The target is a pectinesterase inhibitor domain-containing protein from Eutrema salsugineum.

Target sequence: MTFPMMIKVVLLSLLVLSNGADLYDRIKGECSLTDYQNTCLKCLASDPNSIYADHVGFVQIVIHCLESQLQNLTNNVTSISSRKNESVAIKKVLGDCNRGFSIAKSQLYEIKHSVIIRSYKKASGLVNTTLSYPLTCRDNLQKLNFKESPEVYDDISVYAQLSSVARTMIKRLEHFI

Starting binder: DDDDDALTPHQRAAAYAFLDILLDMARNDDQKREFVRAMREVLDELAETDPALRDAVLRIFREVLDDNGVDFDEYFGRR

Modelled complex:
Amino acid sequence: MTFPMMIKVVLLSLLVLSNGADLYDRIKGECSLTDYQNTCLKCLASDPNSIYADHVGFVQIVIHCLESQLQNLTNNVTSISSRKNESVAIKKVLGDCNRGFSIAKSQLYEIKHSVIIRSYKKASGLVNTTLSYPLTCRDNLQKLNFKESPEVYDDISVYAQLSSVARTMIKRLEHFI
Amino acid sequence: DDDDDALTPHQRAAAYAFLDILLDMARNDDQKREFVRAMREVLDELAETDPALRDAVLRIFREVLDDNGVDFDEYFGRR
């Protein structure tokens, strides 16, 4: 589903269906317990599956936002790496970043499965472990004083915020009756 | 006017907040144009099924755009 089509489906659901205010109250409530309420709200508001999601459904939506963020990071890093005037050292780090993003994407699949089978401590731990790949990319770019595309750092920061949101929501599932 | 509003104050506040969030997700002017275009299509559909609701939603949408510095008429052009 494309960005414009996704917006239309969410807008029609919010504005045409009588439960649009209830949906907003529900996602605000889910996000109010997180350290990154705005990032949480943007993630849940952008996904039409939020309309009927329970707590597990909201966790799966956040994991999908993490997957999308890794794809954005991969696309940005690939675009930068293809530029003619990038140094050899920066191109090497960007290549390493993309390899790490690929591994992280595979681990996000494992996190989704762990949530489905109710292995919430494993899922929470994997969220933290998976975060190491974007953070290592950030650290290595910082060591080279990479400043050409601040969007890469911003996208990694959003990934870290979404990881915190996911961890908070998964921990709530451990205590949810 | 307020007596004839299709939305309660709570519904209006939720709609404003949700539209504000969705607009804030747009990274550039092209995505803002896509947002406005998608909203125009929604309003056209509402005009056929619930014109009073369409008018209420349109007022909120204009407020969101105005508050975010987006010129409704510039982006809402006929295409």

All structures and outcomes here are computed rather than measured, so real binding may differ.

## Trial 1: Positions 18 and 25

The starting binder has no reliable placement on the target. What happens when its first helix changes phenylalanine 18 to methionine and methionine 25 to valine?

Prediction: The pair is favored by the calculation and becomes the baseline, the design that later replacements build on. Met18 nestles among the target's Leu14, Tyr24, Ile27 and Ala45, while Val25 meets target Lys42. Flexible methionine may suit this nonpolar hollow better than a rigid ring, though either replacement could be responsible.

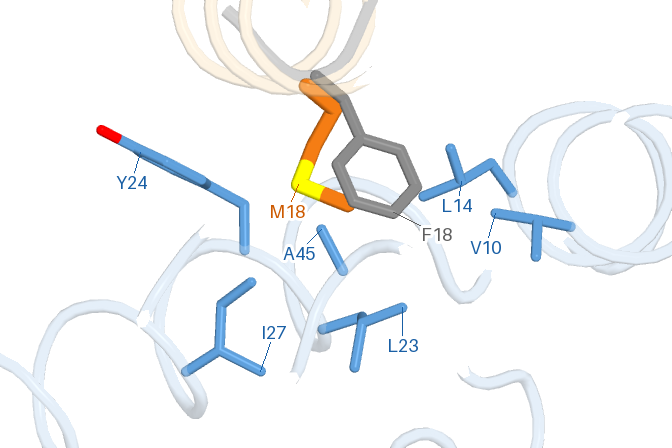
Phenylalanine 18 (old side chain, gray) to methionine (new, orange), with target residues including Leu14, Tyr24, Ile27 and Ala45 in blue. The close-ups each come from a single predicted structure, whose polar contacts are dashed; the text counts only contacts that most of the models share.

## Trial 2: Position 15

Binder Ala15, also on the first helix, makes no consistent target contact. What does changing alanine 15 to isoleucine do?

Prediction: This replacement is advantageous and is kept. Ile15 rests against target Leu15 and Gly20, probably covering nonpolar surface beyond alanine's reach. Binder Met18 also picks up target Leu23, and binder Val42 picks up target Leu11.

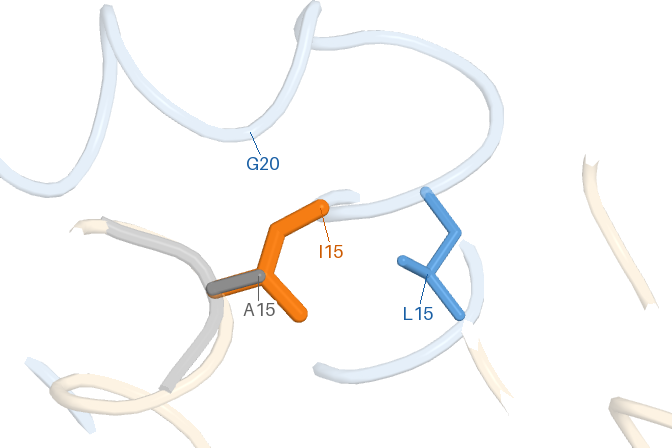
Alanine 15 to isoleucine, beside target Leu15 and Gly20.

## Trial 3: Positions 21 and 42

Binder Ile21 lies against target Tyr24, Leu41 and Lys42, while Val42, on the binder's second helix, touches target Leu11 and Leu12. How do isoleucine 21 to phenylalanine and valine 42 to asparagine fare together?

Prediction: They are strongly disfavored, leaving no reliable placement, and the baseline stands. The ring may crowd its neighbors, polar asparagine may suit the leucines poorly, or both.

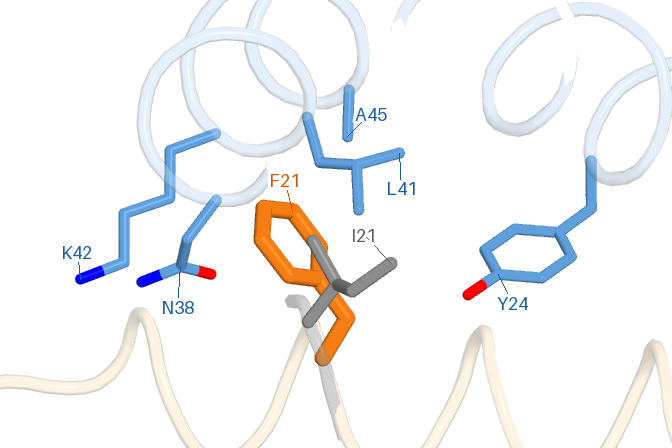
Isoleucine 21 to phenylalanine, near target Tyr24, Leu41 and Lys42.

## Trial 4: Position 14

On the binder's first helix, Ala14 sits against target Ala21 and Tyr24. What follows from changing alanine 14 to phenylalanine?

Prediction: The replacement is severely damaging and is dropped. The binder's placement becomes uncertain, suggesting too little room here for a ring.

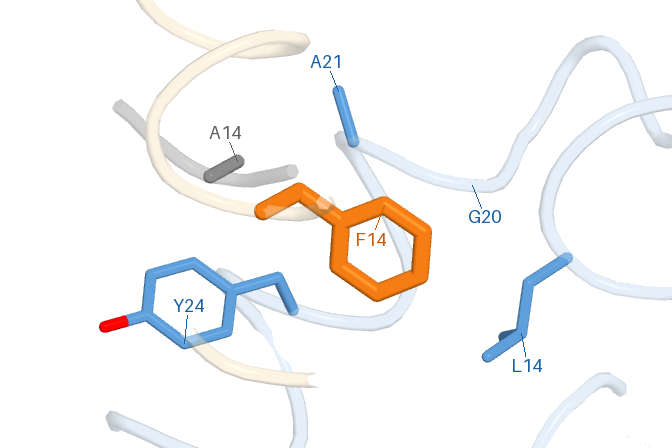
Alanine 14 to phenylalanine, near target Gly20, Ala21 and Tyr24.

## Trial 5: Positions 14, 17 and 45

Binder Ala14 and Ala17 both touch target Tyr24, and Glu45, on the binder's second helix, forms a salt bridge with target Lys8. What about alanine 14 to leucine, alanine 17 to methionine and glutamate 45 to leucine?

Prediction: The calculation strongly disfavors the set, so the baseline holds. No dependable complex emerges. Crowding at position 14 and loss of the charge pair are plausible causes, but the effects cannot be separated.

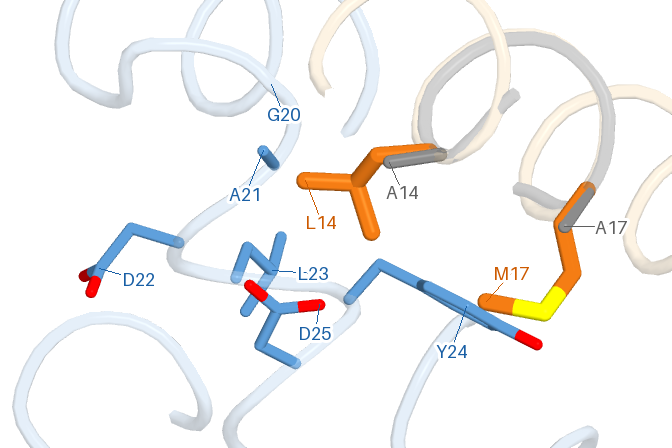
Alanine 14 to leucine and alanine 17 to methionine, overlaid on the earlier design's pose near target Ala21, Tyr24 and Asp25.

## Trial 6: Position 17

Binder Ala17 leans on target Tyr24. How does alanine 17 to glutamine compare with the baseline?

Prediction: Glutamine is favored and carries forward. It touches the same tyrosine, perhaps covering more of the ring, although the contacts alone do not explain the gain.

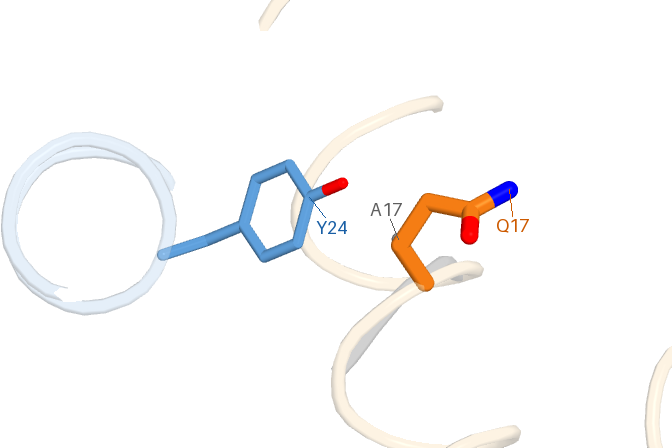
Alanine 17 to glutamine, beside target Tyr24.

## Trial 7: Position 31

Gln31, on the binder's second helix, rests on target Phe3. What comes of changing glutamine 31 to arginine?

Prediction: In this baseline the replacement is highly damaging, and it is set aside. Arg31 still meets Phe3 and binder Ala38 gains target Ile7, but binder Phe35 loses target Leu11. The helix may shift at the expense of useful nonpolar packing.

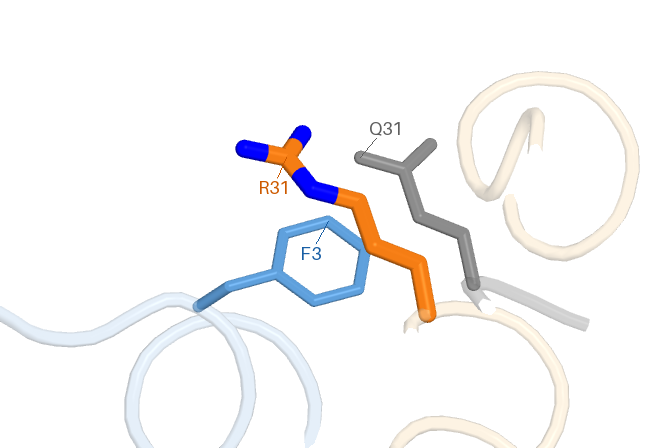
Glutamine 31 to arginine, beside target Phe3.

## Trial 8: Position 14

Binder Ala14 still faces target Ala21 and Tyr24. What is the effect of alanine 14 to tyrosine?

Prediction: Tyrosine is heavily disfavored, and alanine stays. As with phenylalanine, the binder cannot be placed with confidence, which again points to excess bulk.

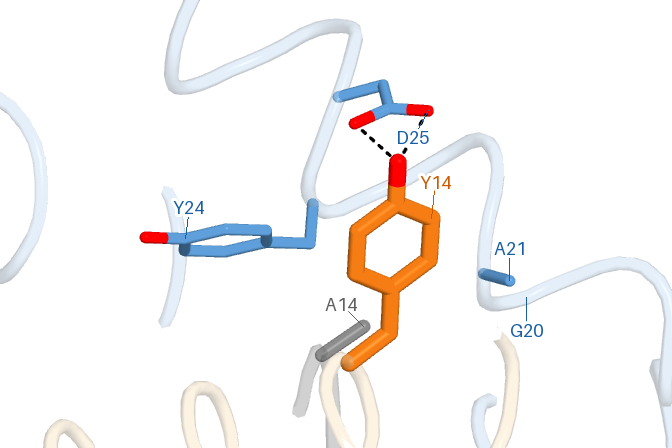
Alanine 14 to tyrosine, near target Gly20, Ala21, Tyr24 and Asp25.

## Trial 9: Positions 11, 18 and 35

Binder Gln11 hydrogen-bonds to the backbone of target Asn19, binder Met18 fills its hollow, and binder Phe35 covers target Ile7 and Leu11. What happens with glutamine 11 to valine, methionine 18 to leucine and phenylalanine 35 to serine?

Prediction: Together they are very damaging, and none is kept. The complex is no longer well defined. Valine's side chain cannot hydrogen-bond, branched leucine is less adaptable than methionine, and serine offers little nonpolar surface, so any of them could contribute.

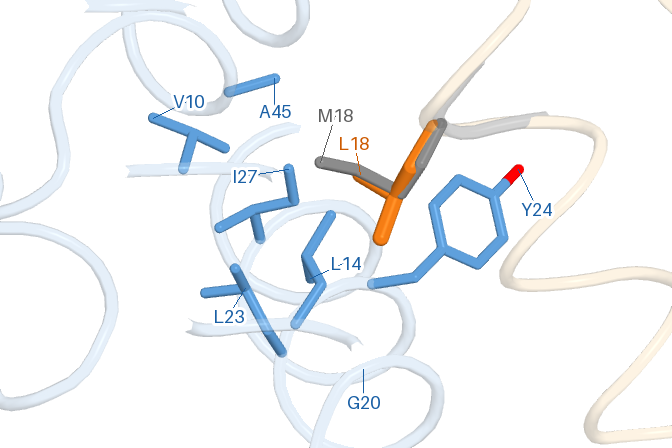
Methionine 18 to leucine, among target Leu14, Leu23, Tyr24, Ile27 and Ala45.

## Trial 10: Position 15

Binder Ile15 contacts target Leu15 and Gly20. How does isoleucine 15 to arginine fare?

Prediction: It is disfavored, so isoleucine remains. Arg15 still touches target Leu15 and adds a hydrogen bond to the backbone of target Leu14. That bond may not repay the cost of drawing a charge out of water and against leucines.

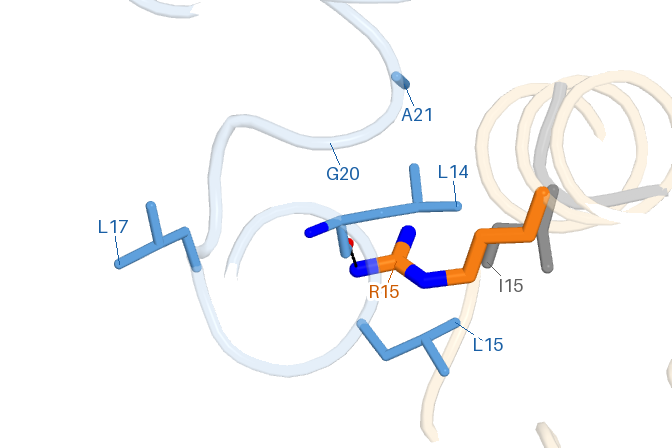
Isoleucine 15 to arginine, near target Leu14, Leu15 and Gly20.

## Trial 11: Positions 19, 31 and 34

Binder Leu19 only grazes target Leu11, binder Gln31 touches target Phe3, and binder Glu34 meets target Phe3 and Pro4. What results from leucine 19 to phenylalanine, glutamine 31 to arginine and glutamate 34 to glutamine?

Prediction: The combination is advantageous and becomes the baseline. Phe19 reaches from the first helix to target Leu11 and Leu14, Arg31 and Gln34 keep their predecessors' partners, and binder Val25 loses target Ser46. Since Arg31 alone is damaging, its companions apparently offset or alter its effect, perhaps through the ring's fuller packing.

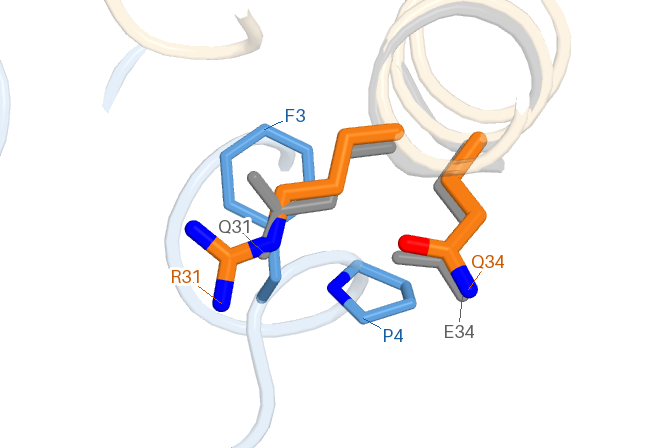
Glutamate 34 to glutamine and glutamine 31 to arginine, beside target Phe3 and Pro4.

## Trial 12: Positions 38 and 41

On the binder's second helix, Ala38 touches target Lys8 and Glu41 forms a salt bridge with it. What do alanine 38 to tyrosine and glutamate 41 to aspartate do?

Prediction: The pair is strongly disfavored and is discarded. Tyr38 meets target Pro4 and Lys8, but the shorter Asp41 scarcely reaches the lysine. Binder Gln11, Ile21 and Leu22 lose their contacts with target Asn19, Tyr24 and Val10, respectively. The missing salt bridge may matter, as may a ring wedging the binder outward.

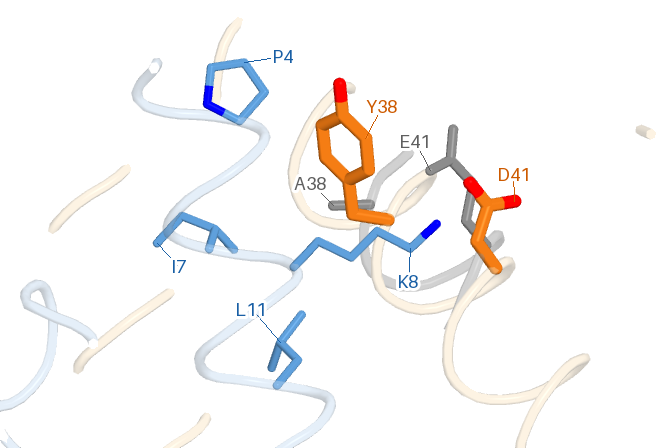
Alanine 38 to tyrosine and glutamate 41 to aspartate, near target Pro4 and Lys8.

## Trial 13: Positions 53 and 70

Leu53, on the binder's third helix, just brushes target Leu15, while Val70, in a binder loop, has no lasting target contact. What about leucine 53 to lysine with valine 70 to leucine?

Prediction: The calculation favors this pair, and both join the baseline. Lys53 hydrogen-bonds to the backbone of target Leu15, while Leu70 still has no regular partner on the target. The new bond is a plausible reason, though an indirect effect of Leu70 remains possible.

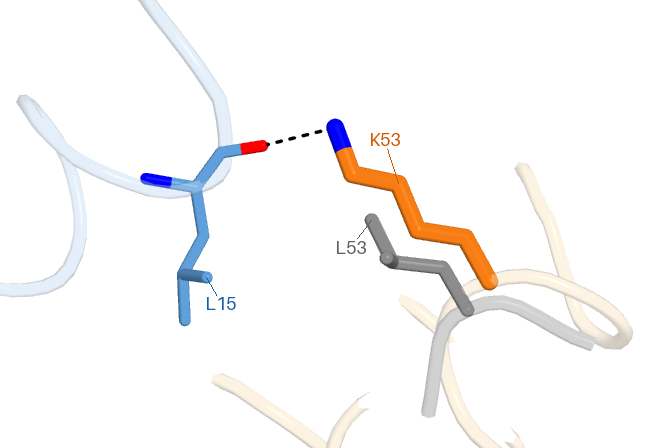
Leucine 53 to lysine, beside target Leu15.

## Trial 14: Positions 4, 20 and 39

Binder Asp4, in a loop, and Asp20, on the first helix, make no consistent target contact, whereas Met39, on the second, lies against target Leu11. How do aspartate 4 to glutamate, aspartate 20 to lysine and methionine 39 to alanine fare?

Prediction: The set is damaging and is not kept. Glu4 and Lys20 find no steady target partners, and Ala39 hardly reaches Leu11. Binder Phe19 loses target Leu14 and Leu15, and binder Phe35 loses Leu11. This thinner cover over the leucines may outweigh new contacts from binder Ile21, Ala38 and Val42 to target Ala45, Ile7 and Leu11, respectively.

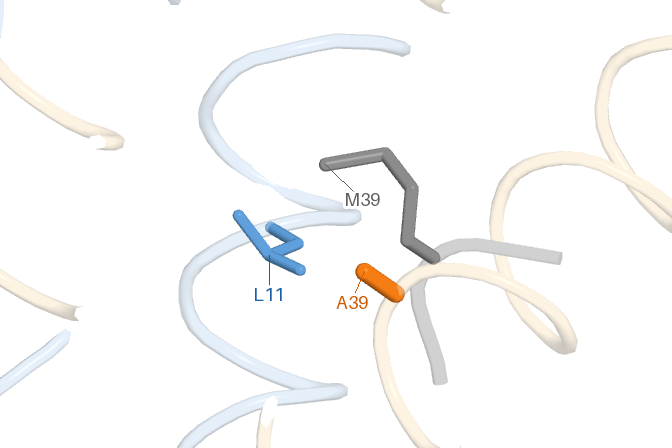
Methionine 39 to alanine, beside target Leu11.

## Trial 15: Position 14

The methyl group of binder Ala14 tucks against target Ala21 and Tyr24. What happens on changing alanine 14 to glycine?

Prediction: Glycine is tolerated, with essentially no change, and the baseline keeps alanine. Gly14 only skims target Gly20, Ala21 and Tyr24, while binder Met18 gains target Ile27 and binder Ile21 gains target Ala45. Being small seems to matter more here than the methyl's own packing.

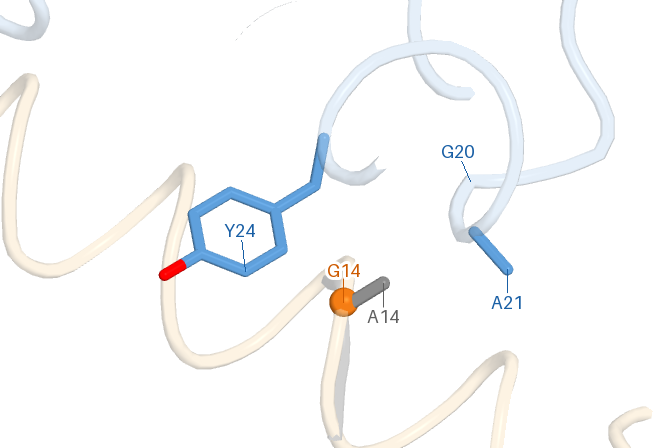
Alanine 14 to glycine, near target Gly20, Ala21 and Tyr24.

## What the target wants

The best design overall comes from trial 13. It is strongly favored over the start and has a confidently predicted interface, carrying the new residues Ile15, Gln17, Met18, Phe19, Val25, Arg31, Gln34, Lys53 and Leu70.

Final binder: DDDDDALTPHQRAAIYQMFDILLDVARNDDRKRQFVRAMREVLDELAETDPAKRDAVLRIFREVLDDNGLDFDEYFGRR

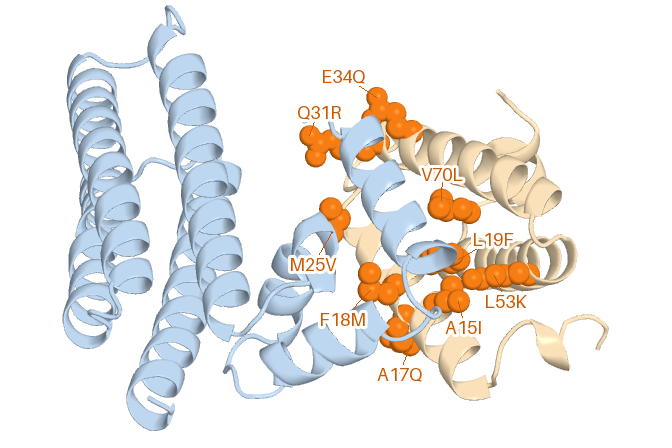
The final complex, with the target pale blue, the binder pale orange and side chains that differ from the start as orange spheres.

The predictions favor a broad nonpolar face on the binder's first two helices. Ile15, Phe19, Leu22, Phe35, Met39 and Val42 cover the target's helical stretch from Ile7 to Leu15, while binder Gln17, Met18 and Ile21 gather around target Tyr24. Isoleucine at 15 and glutamine at 17 are each favored individually, whereas the other retained replacements are supported only in groups. Binder position 14 does best with alanine or glycine.

Around that face, the favored design supplies polar partners. Its Glu41 and Glu45 pair with target Lys8, its Asp24 with target Lys42 and its His10 with target Asp25, while its Gln11 and Lys53 hydrogen-bond to the target's backbone.

The predictions argue against aromatic rings at binder position 14, arginine at 15, and arginine at 31 without its accompanying replacements. More tentatively, they disfavor removing the salt bridges to target Lys8 or putting smaller or polar side chains at binder positions 35, 39 and 42.